Substitutions in a minibinder against dihydroneopterin aldolase

The target is dihydroneopterin aldolase from Campylobacterales.

Target sequence: MKIHINDLNFKCIIGILDFERIKKQKVVIDLSFEYEFSKDKFINYAEVSKLLKTTMKKEKFLLLEDAILHIENLLNSTYNISNLYIKISKPNILTNCIVSLSNK

Starting binder sequence: SPLREIERLVRELRRLARRSPHRERINRYALYVQLMGRKFPDDPAQLARVIREARRVVDVLERGEPSEEELEEVIDADDEDN

Predicted starting complex, target first:
């Protein structure tokens, strides 16, 4: 089975630029991963979404790379999953484009 | 000019910070406004957004004594105009 969590958005501190350290900006996370359904295990995607949001707000990551690597480790260690895809976007940092980074 | 308005708003924010229990936060926000003017001097859409935001913050500070929570809400408010 594959879970997709798309367009998860909220405001947090992220980035290395001086003004990024002062004021929250909108981020958008797109996430997918695989899990084995055949057992008495389920993954609560509302809980996953909350964990991502809480982590991003707490850690105040400098680089998008840092955020992606941290979240990969967090989700892989918290849940029995595989083939994790994560993309983090800063839709408002530039006026005429969306800046994004993904693990794949 | 948008950059002159940015400078005016920074001065106003720093003046209002002197009399506020939120002096540190207001001064950090004034720094944000200043840095946006320096980073995007040729981006009128970005400067216009920052100017509208800073004007709202100045208005709230002039009209009352917001709580820390109310101040953060004004600073973080989405720009629904224009």
């Amino acid at each position: 089975m594959k879970i997709h969590i798309n367009d998860l958005n909220f405001k947090c501190i992220i980035g290395i630029l001086d003004f990024e350290r002062i004021k929250k900006q909108k981020v958008v996370i797109d996430l997918s991963f695989e899990y084995e359904f055949s057992k008495d295990k389920f993954i609560n995607y509302a809980e996953v979404s909350k964990l991502l949001k809480t982590t991003m707000k707490k850690e105040k990551f400098l680089l998008l790379e840092d955020a992606i690597l941290h979240i990969e480790n967090l989700l892989n260690s918290t849940y029995n999953i595989s083939n994790l895809y994560i993309k983090i976007s800063k839709p408002n940092i530039l006026t005429n484009c969306i800046v994004s980074l993904s693990n794949k | 000019s948008p950059l002159r308005e940015i400078e005016r708003l920074v001065r106003e924010l720093r003046r209002l910070a002197r009399r506020s229990p939120h002096r540190e936060r207001i001064n950090r926000y004034a720094l944000y406004v200043q840095l946006m003017g320096r980073k995007f001097p040729d981006d009128p859409a970005q400067l216009a957004r920052v100017i509208r935001e800073a004007r709202r913050v100045v208005d709230v500070l002039e009209r009352g004594e917001p709580s820390e929570e109310e101040l953060e809400e004004v600073i973080d408010a989405d720009d629904e105009d224009n």

Every structure and outcome here is a computational prediction, and none comes from an experiment.

The first mutant changes binder Ile75 to Trp in helix 4, where the isoleucine rests against target Lys23. Predicted affinity falls relative to the parent, meaning the best design so far, which is replaced only when a mutant improves on it. The tryptophan only grazes Lys23, and the salt bridges from binder Asp76 to target Lys24 and from binder Asp78 to target Lys11 disappear. The bulky ring may unsettle this acidic stretch of the binder.

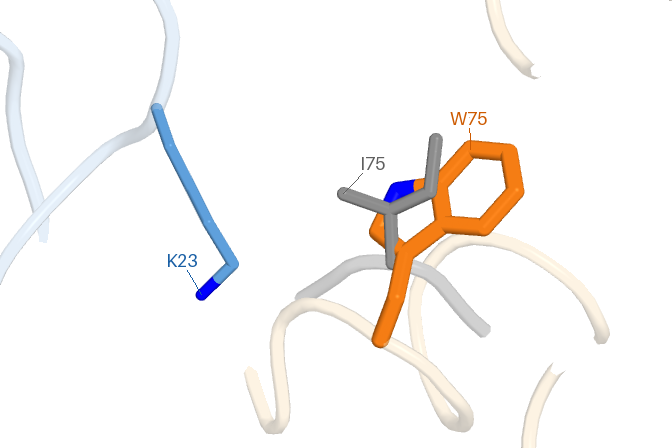
Binder Ile75 to Trp beside target Lys23, with the old side chain gray, the new one orange and the target residue blue. Here and below, any dashes link polar atoms that lie close in one sampled model; some don't hold up in repeat predictions, and the text doesn't count them.

In helix 2, binder Arg28 hardly reaches target Ile22. Changing Arg28 to Leu lowers predicted affinity. The leucine does settle against Ile22, and binder Asp76 gains packing with target Lys24, so the contacts do not explain the decline.

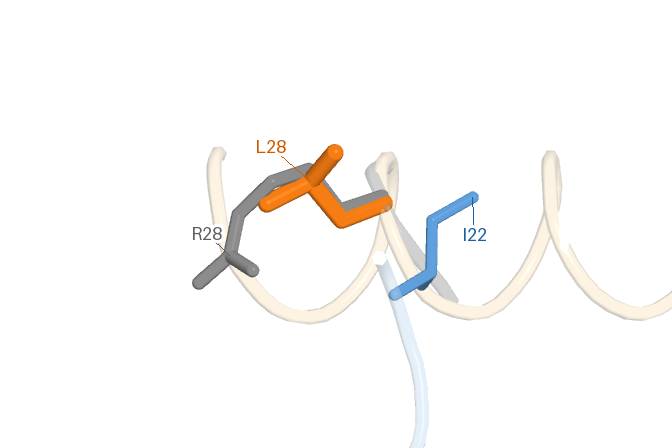
Binder Arg28 to Leu, shown with target Ile22.

Next comes Asp76 to Gln in helix 4. The aspartate makes a backbone hydrogen bond to target Lys11 and a salt bridge with target Lys24. Predicted affinity falls, and the mutant cannot be placed reliably on the target. Glutamine is longer and uncharged, so it probably suits these positive lysines less well.

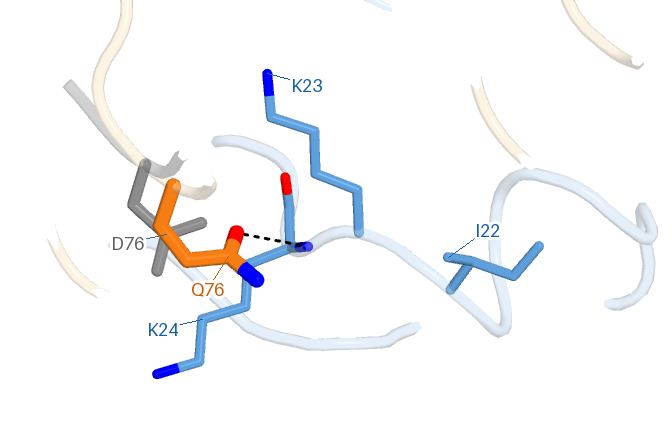
Binder Asp76 to Gln near target Ile22, Lys23 and Lys24.

The substitution Ile75 to Ala shortens the binder side chain that lies against target Lys23. The result is a fall in predicted affinity, with the bound arrangement left uncertain. Alanine may be too small to cover the hydrocarbon part of the lysine. Together with the tryptophan result, this suggests a preference for intermediate size.

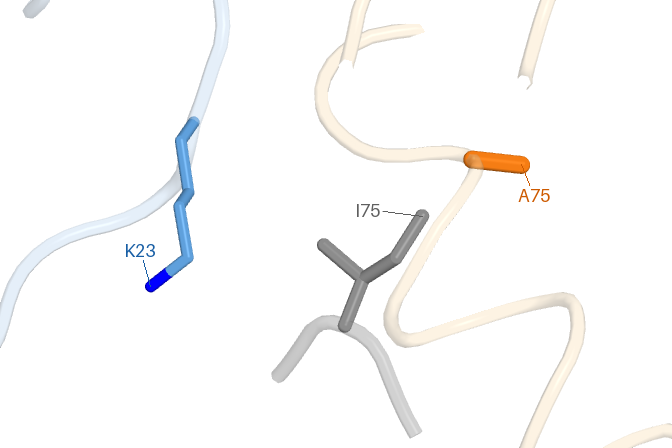
Binder Ile75 to Ala, overlaid on the parent's pose beside target Lys23.

Binder Tyr32, in helix 2, lies against target Phe19, Ile22 and Lys23. With Tyr32 changed to His, predicted affinity drops. No dependable binding geometry emerges, but the smaller, more polar ring plausibly covers these largely nonpolar surfaces less well.

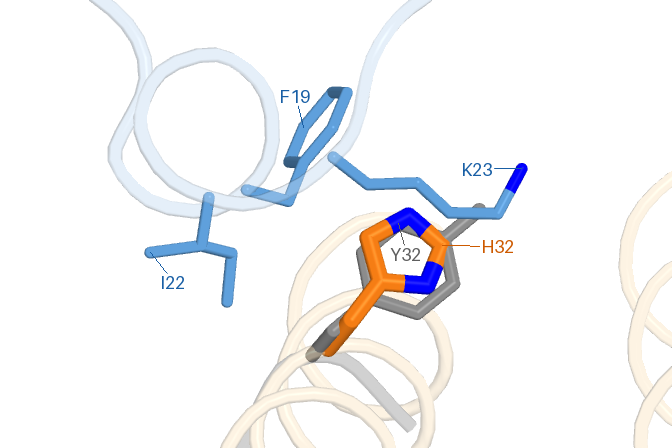
Binder Tyr32 to His among target Phe19, Ile22 and Lys23.

The next mutant changes Gln46 to Met in helix 3, where the glutamine only brushes target Asn92, Ile93 and Thr95. Predicted affinity rises, and this mutant becomes the parent. The methionine packs against target Leu94 and Thr95. Binder Arg49 no longer sits near the like charge of target Lys23 and now hydrogen bonds to the backbone of target Asn92, while binder Asp76 gains packing with target Lys24. A flexible nonpolar side chain seems to fit this target loop, and relief of the charge repulsion may also help.

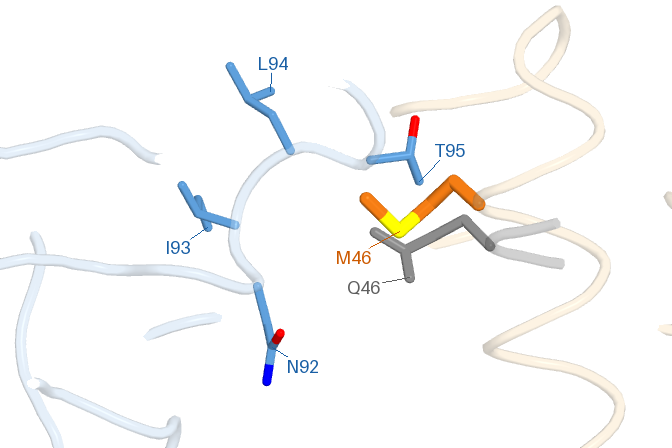
Binder Gln46 to Met alongside target Asn92, Ile93, Leu94 and Thr95.

Binder Leu31, in helix 2, contacts target Ile22. Changing Leu31 to Glu leaves predicted affinity about level, and the parent keeps its leucine. The glutamate also lies against Ile22, perhaps using its methylene groups while its charge stays in water.

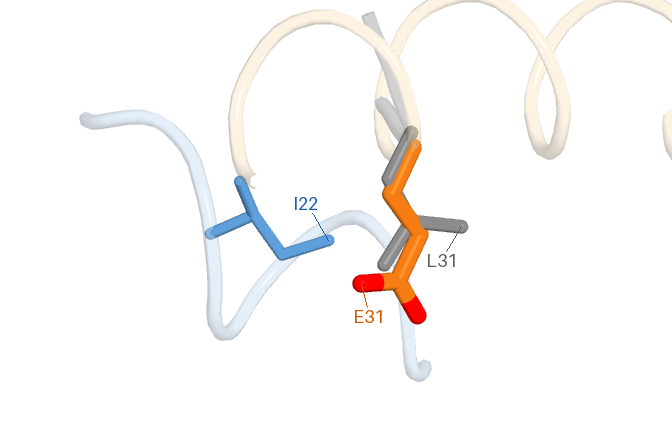
Binder Leu31 to Glu next to target Ile22.

One turn along the helix, Leu35 to Tyr replaces a side chain that meets target Asp18 and Phe19. Predicted affinity falls sharply, and the mutant's position on the target is uncertain. The long, rigid ring may not fit the space that leucine occupies.

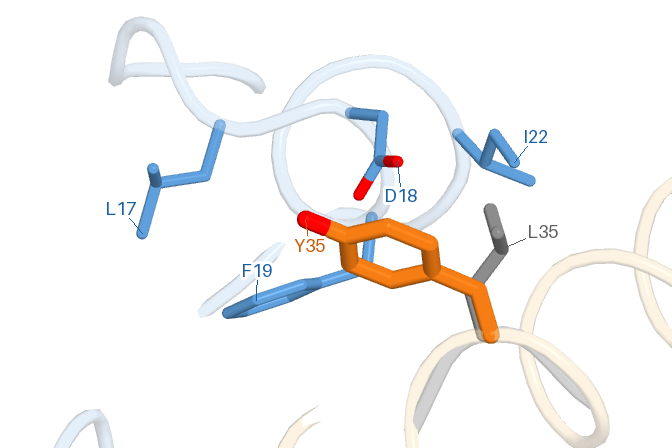
Binder Leu35 to Tyr, overlaid on the parent's pose with target Leu17, Asp18, Phe19 and Ile22.

The substitution Met46 to Leu alters the binder residue that rests on target Leu94 and Thr95. A large fall in predicted affinity follows. Leucine keeps the contact with Thr95 but loses Leu94, and neighboring binder Ala45 comes away from Thr95. Nonpolar character alone appears insufficient, and methionine's longer, unbranched shape probably matters.

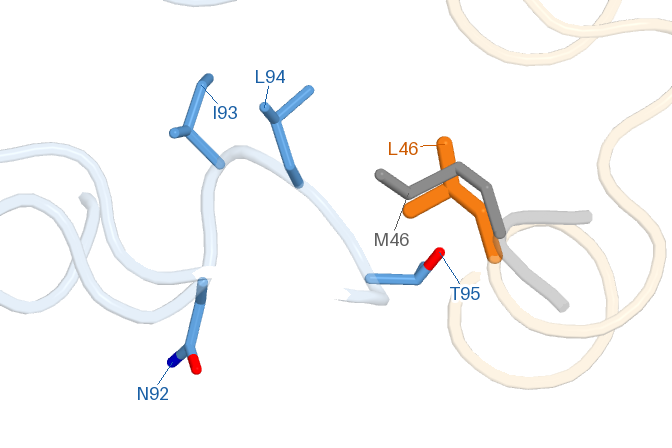
Binder Met46 to Leu alongside target Asn92, Ile93, Leu94 and Thr95.

Ile75 to Trp is now made in the Met46 parent, where the isoleucine only skims target Lys23. Predicted affinity falls here too. Tryptophan's contact with Lys23 is just as marginal, and binder Asp76 loses its backbone hydrogen bond to target Lys11. In both settings, the cost of the large ring seems to lie in disturbing its neighbors.

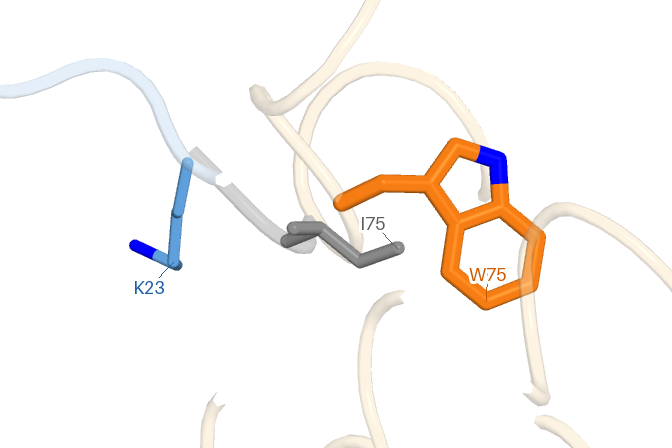
Binder Ile75 to Trp, shown with target Lys23.

The next mutant combines Tyr32 to Gln, Ile75 to Glu and Ala77 to Tyr. In the parent, Tyr32 covers target Phe19, Ile22 and Lys23, while Ile75 and the loop residue Ala77 lightly touch target Lys23 and Lys11, respectively. Predicted affinity drops steeply, and no trustworthy arrangement of the complex is found. Losing the ring at position 32 is a plausible cause, given the histidine result, but the effects cannot be separated.

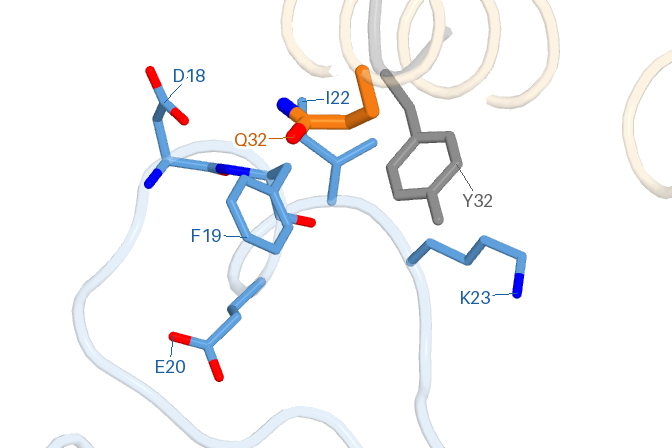
Binder Tyr32 to Gln, overlaid on the parent's pose with target Asp18, Phe19, Glu20, Ile22 and Lys23.

Tyr29 to Gln and Met36 to Phe, both in helix 2, come together with Asp76 to Phe. Binder Tyr29 leans on target Lys23 and binder Met36 on target Phe19, while Asp76 contacts target Lys24 and makes its backbone hydrogen bond to target Lys11. Predicted affinity ends far below the parent's. Yet Gln29 hydrogen bonds to Lys23, Phe36 stays on Phe19, and Phe76 keeps the backbone bond while packing against Lys11, Lys23 and Lys24. Binder Lys39 also reaches target Leu17, and binder Ile75 gains a backbone hydrogen bond to Lys23. These contacts do not account for the fall, though removing a negative charge near the lysines may contribute.

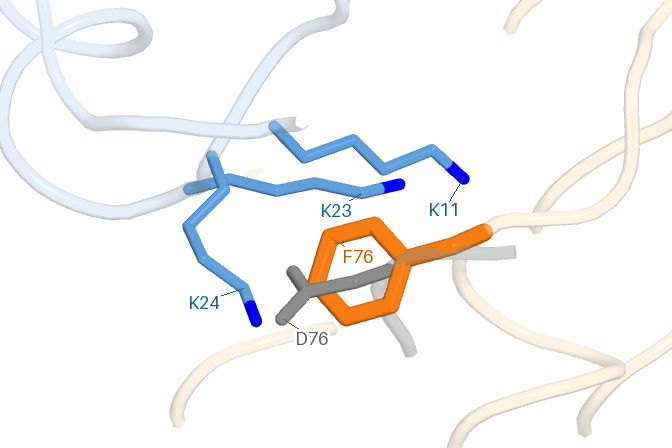
Binder Asp76 to Phe among target Lys11, Lys23 and Lys24.

Another mutant carries Leu35 to Arg, Asp43 to Thr and Asp76 to Glu. Beforehand, Leu35 meets target Asp18 and Phe19, the loop residue Asp43 grazes target Thr95, and Asp76 engages target Lys11 and Lys24. The fall in predicted affinity is large, and how the mutant would sit is unclear. A long, charged arginine may fit poorly in leucine's place, although either aspartate substitution could share the blame.

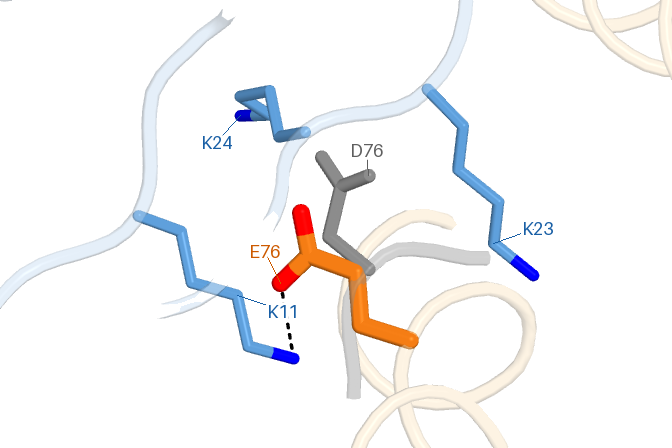
Binder Asp76 to Glu near target Lys11, Lys23 and Lys24.

Binder Met36 lies against target Phe19. When Met36 is changed to Lys, predicted affinity rises, and the substitution is carried forward. Lysine keeps the Phe19 contact and binder Lys39 gains one with target Leu17, although binder Leu35 loses its packing with Phe19 and binder Asp76 its packing with target Lys24. Lysine's hydrocarbon stem can probably stand in for methionine while its charged tip stays in water, but this mixed exchange of contacts does not clearly explain the gain.

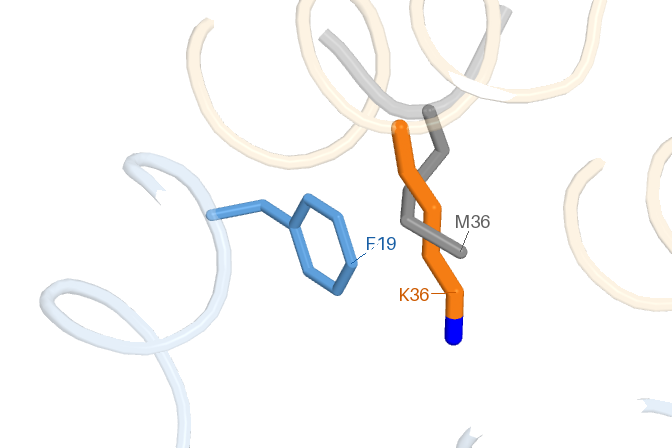
Binder Met36 to Lys beside target Phe19.

Gly37 to Ala, Lys39 to Tyr and Glu80 to Gly are made together. Lys39, in helix 2, contacts target Leu17 and Phe19, whereas Gly37 in the same helix and Glu80 in the binder's tail have no lasting target contact. Predicted affinity rises, so all three substitutions enter the parent. Tyr39 lies against the same target residues, Ala37 still has no stable contact, and Gly80 just brushes target Asn92. The aromatic ring may cover the nonpolar patch better, and alanine may steady the helix, but no single substitution can be credited.

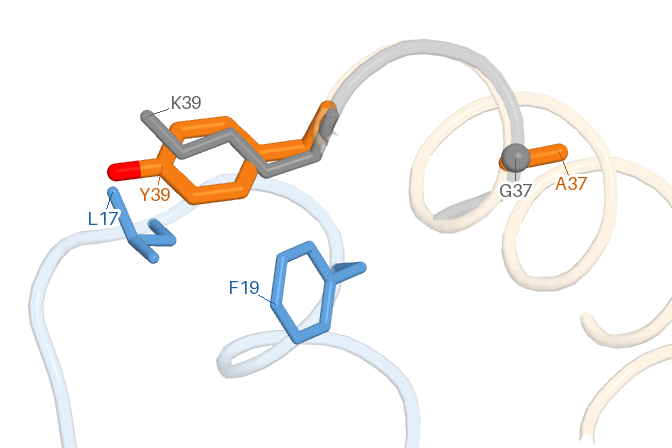
Binder Lys39 to Tyr and Gly37 to Ala, shown with target Leu17 and Phe19.

The next combination is Tyr32 to Phe, Phe40 to Leu and Arg49 to Ile. Tyr32 covers target Phe19, Ile22 and Lys23, the loop residue Phe40 spans target Phe19 and Leu94, and Arg49 in helix 3 hydrogen bonds to the backbone of target Asn92. Predicted affinity falls a long way. Phe32 retains tyrosine's packing partners, but Leu40 has no steady hold on the target, and Ile49 merely grazes target Thr95. Binder Leu35 regains Phe19, and binder Ile75 adds a backbone hydrogen bond to Lys23. The losses at positions 40 and 49 look the likelier causes, though neither is tested alone.

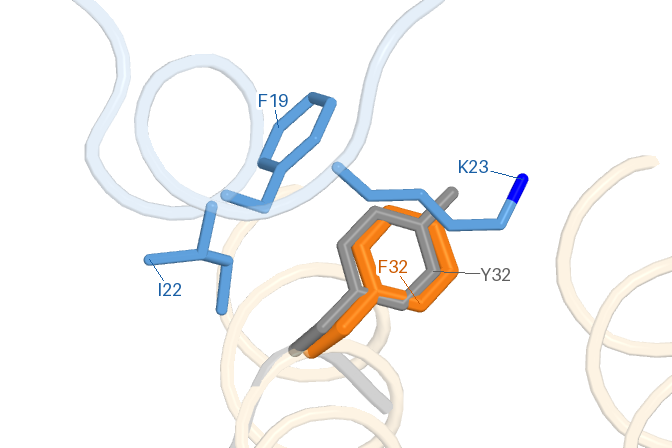
Binder Tyr32 to Phe among target Phe19, Ile22 and Lys23.

Arg28 to Glu, Leu35 to Lys and Phe40 to Asn make up another mutant. In the parent, Arg28 scarcely meets target Ile22, Leu35 rests on target Asp18, and Phe40 bridges target Phe19 and Leu94. There is a steep drop in predicted affinity. Glu28 packs against Ile22, and Lys35 adds a salt bridge to its packing with Asp18. Elsewhere, binder Arg25 hydrogen bonds to the Ile22 backbone and binder Asp43 settles on target Thr95. However, Asn40 loses steady contact with the target, and binder Ile75 no longer packs against target Lys23. The new polar bonds may be too little to replace the lost nonpolar packing.

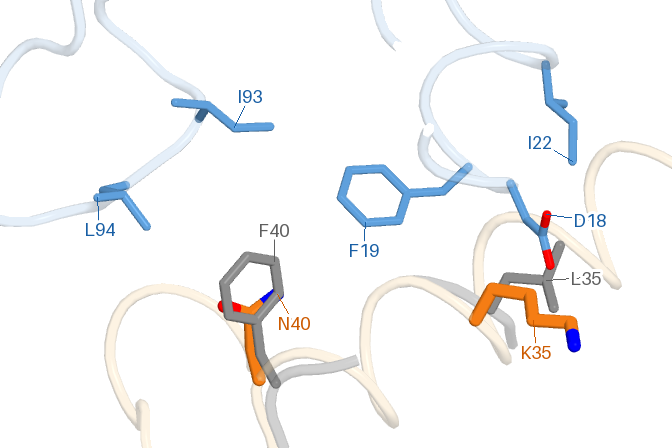
Binder Leu35 to Lys and Phe40 to Asn with target Asp18, Phe19, Ile22, Ile93 and Leu94.

Within helix 2, Arg28 to Val is combined with Tyr32 to Arg and Leu35 to Pro. Arg28 skims target Ile22, Tyr32 lies across target Phe19, Ile22 and Lys23, and Leu35 meets target Asp18. Predicted affinity falls greatly, and the complex cannot be modelled with confidence. Proline may distort the helix, and arginine at position 32 would bring a positive charge near Lys23, but their separate effects are unknown.

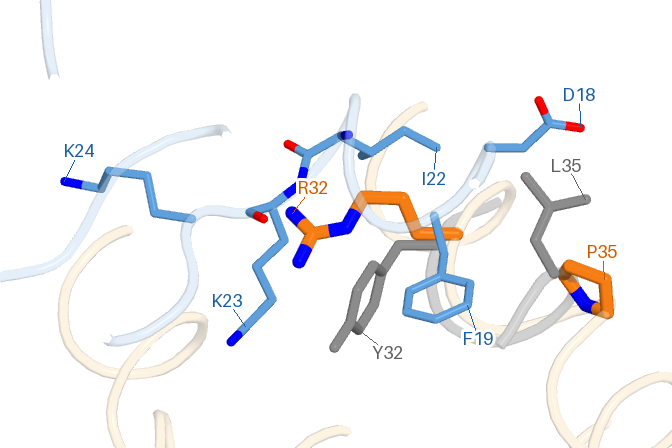
Binder Tyr32 to Arg and Leu35 to Pro, overlaid on the parent's pose with target Asp18, Phe19, Ile22, Lys23 and Lys24.

The best design overall carries Met36 to Lys, Gly37 to Ala, Lys39 to Tyr, Gln46 to Met and Glu80 to Gly. Its predicted affinity is far above that of the starting binder, and its interface is modelled with confidence.

Final binder sequence: SPLREIERLVRELRRLARRSPHRERINRYALYVQLKARYFPDDPAMLARVIREARRVVDVLERGEPSEEELEEVIDADDGDN

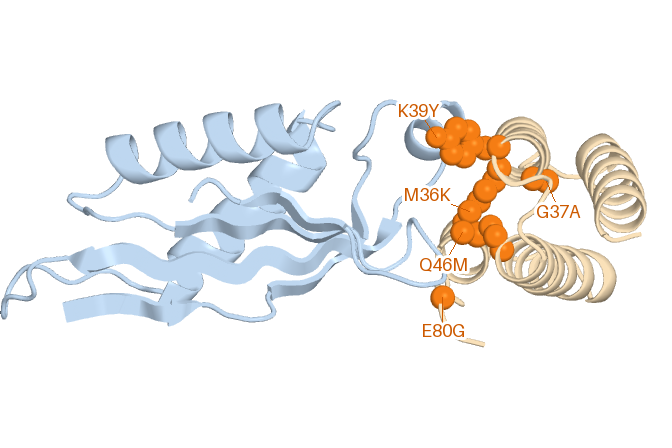
The whole final complex, with the target pale blue, the binder pale orange and the side chains that differ from the start as orange spheres.

The predictions favor a binder that covers target Leu17, Phe19 and Ile22 with helix 2 and the loop after it. The preferred binder residues there are aromatic Tyr32, Tyr39 and Phe40, along with Lys36 against target Phe19 and a compact Leu35 beside target Asp18. The evidence for positions 39 and 40 comes only from combined substitutions, and position 31 accepts either leucine or glutamate.

At the target loop from Asn92 to Thr95, the predictions favor a long, flexible, nonpolar methionine at binder position 46, with binder Ala45 packing alongside and binder Arg49 bonding to the target backbone. Facing target Lys11, Lys23 and Lys24, they favor a medium-sized isoleucine at binder position 75 and an acidic aspartate at 76.

In the binder, the predictions argue against histidine at 32, tyrosine at 35, leucine at 28 or 46, very large or very small side chains at 75 and loss of the charge at 76. Less directly, they also discourage removing the ring at 32 or 40. Extra contacts elsewhere do not rescue predicted affinity in the mutants that give up these features.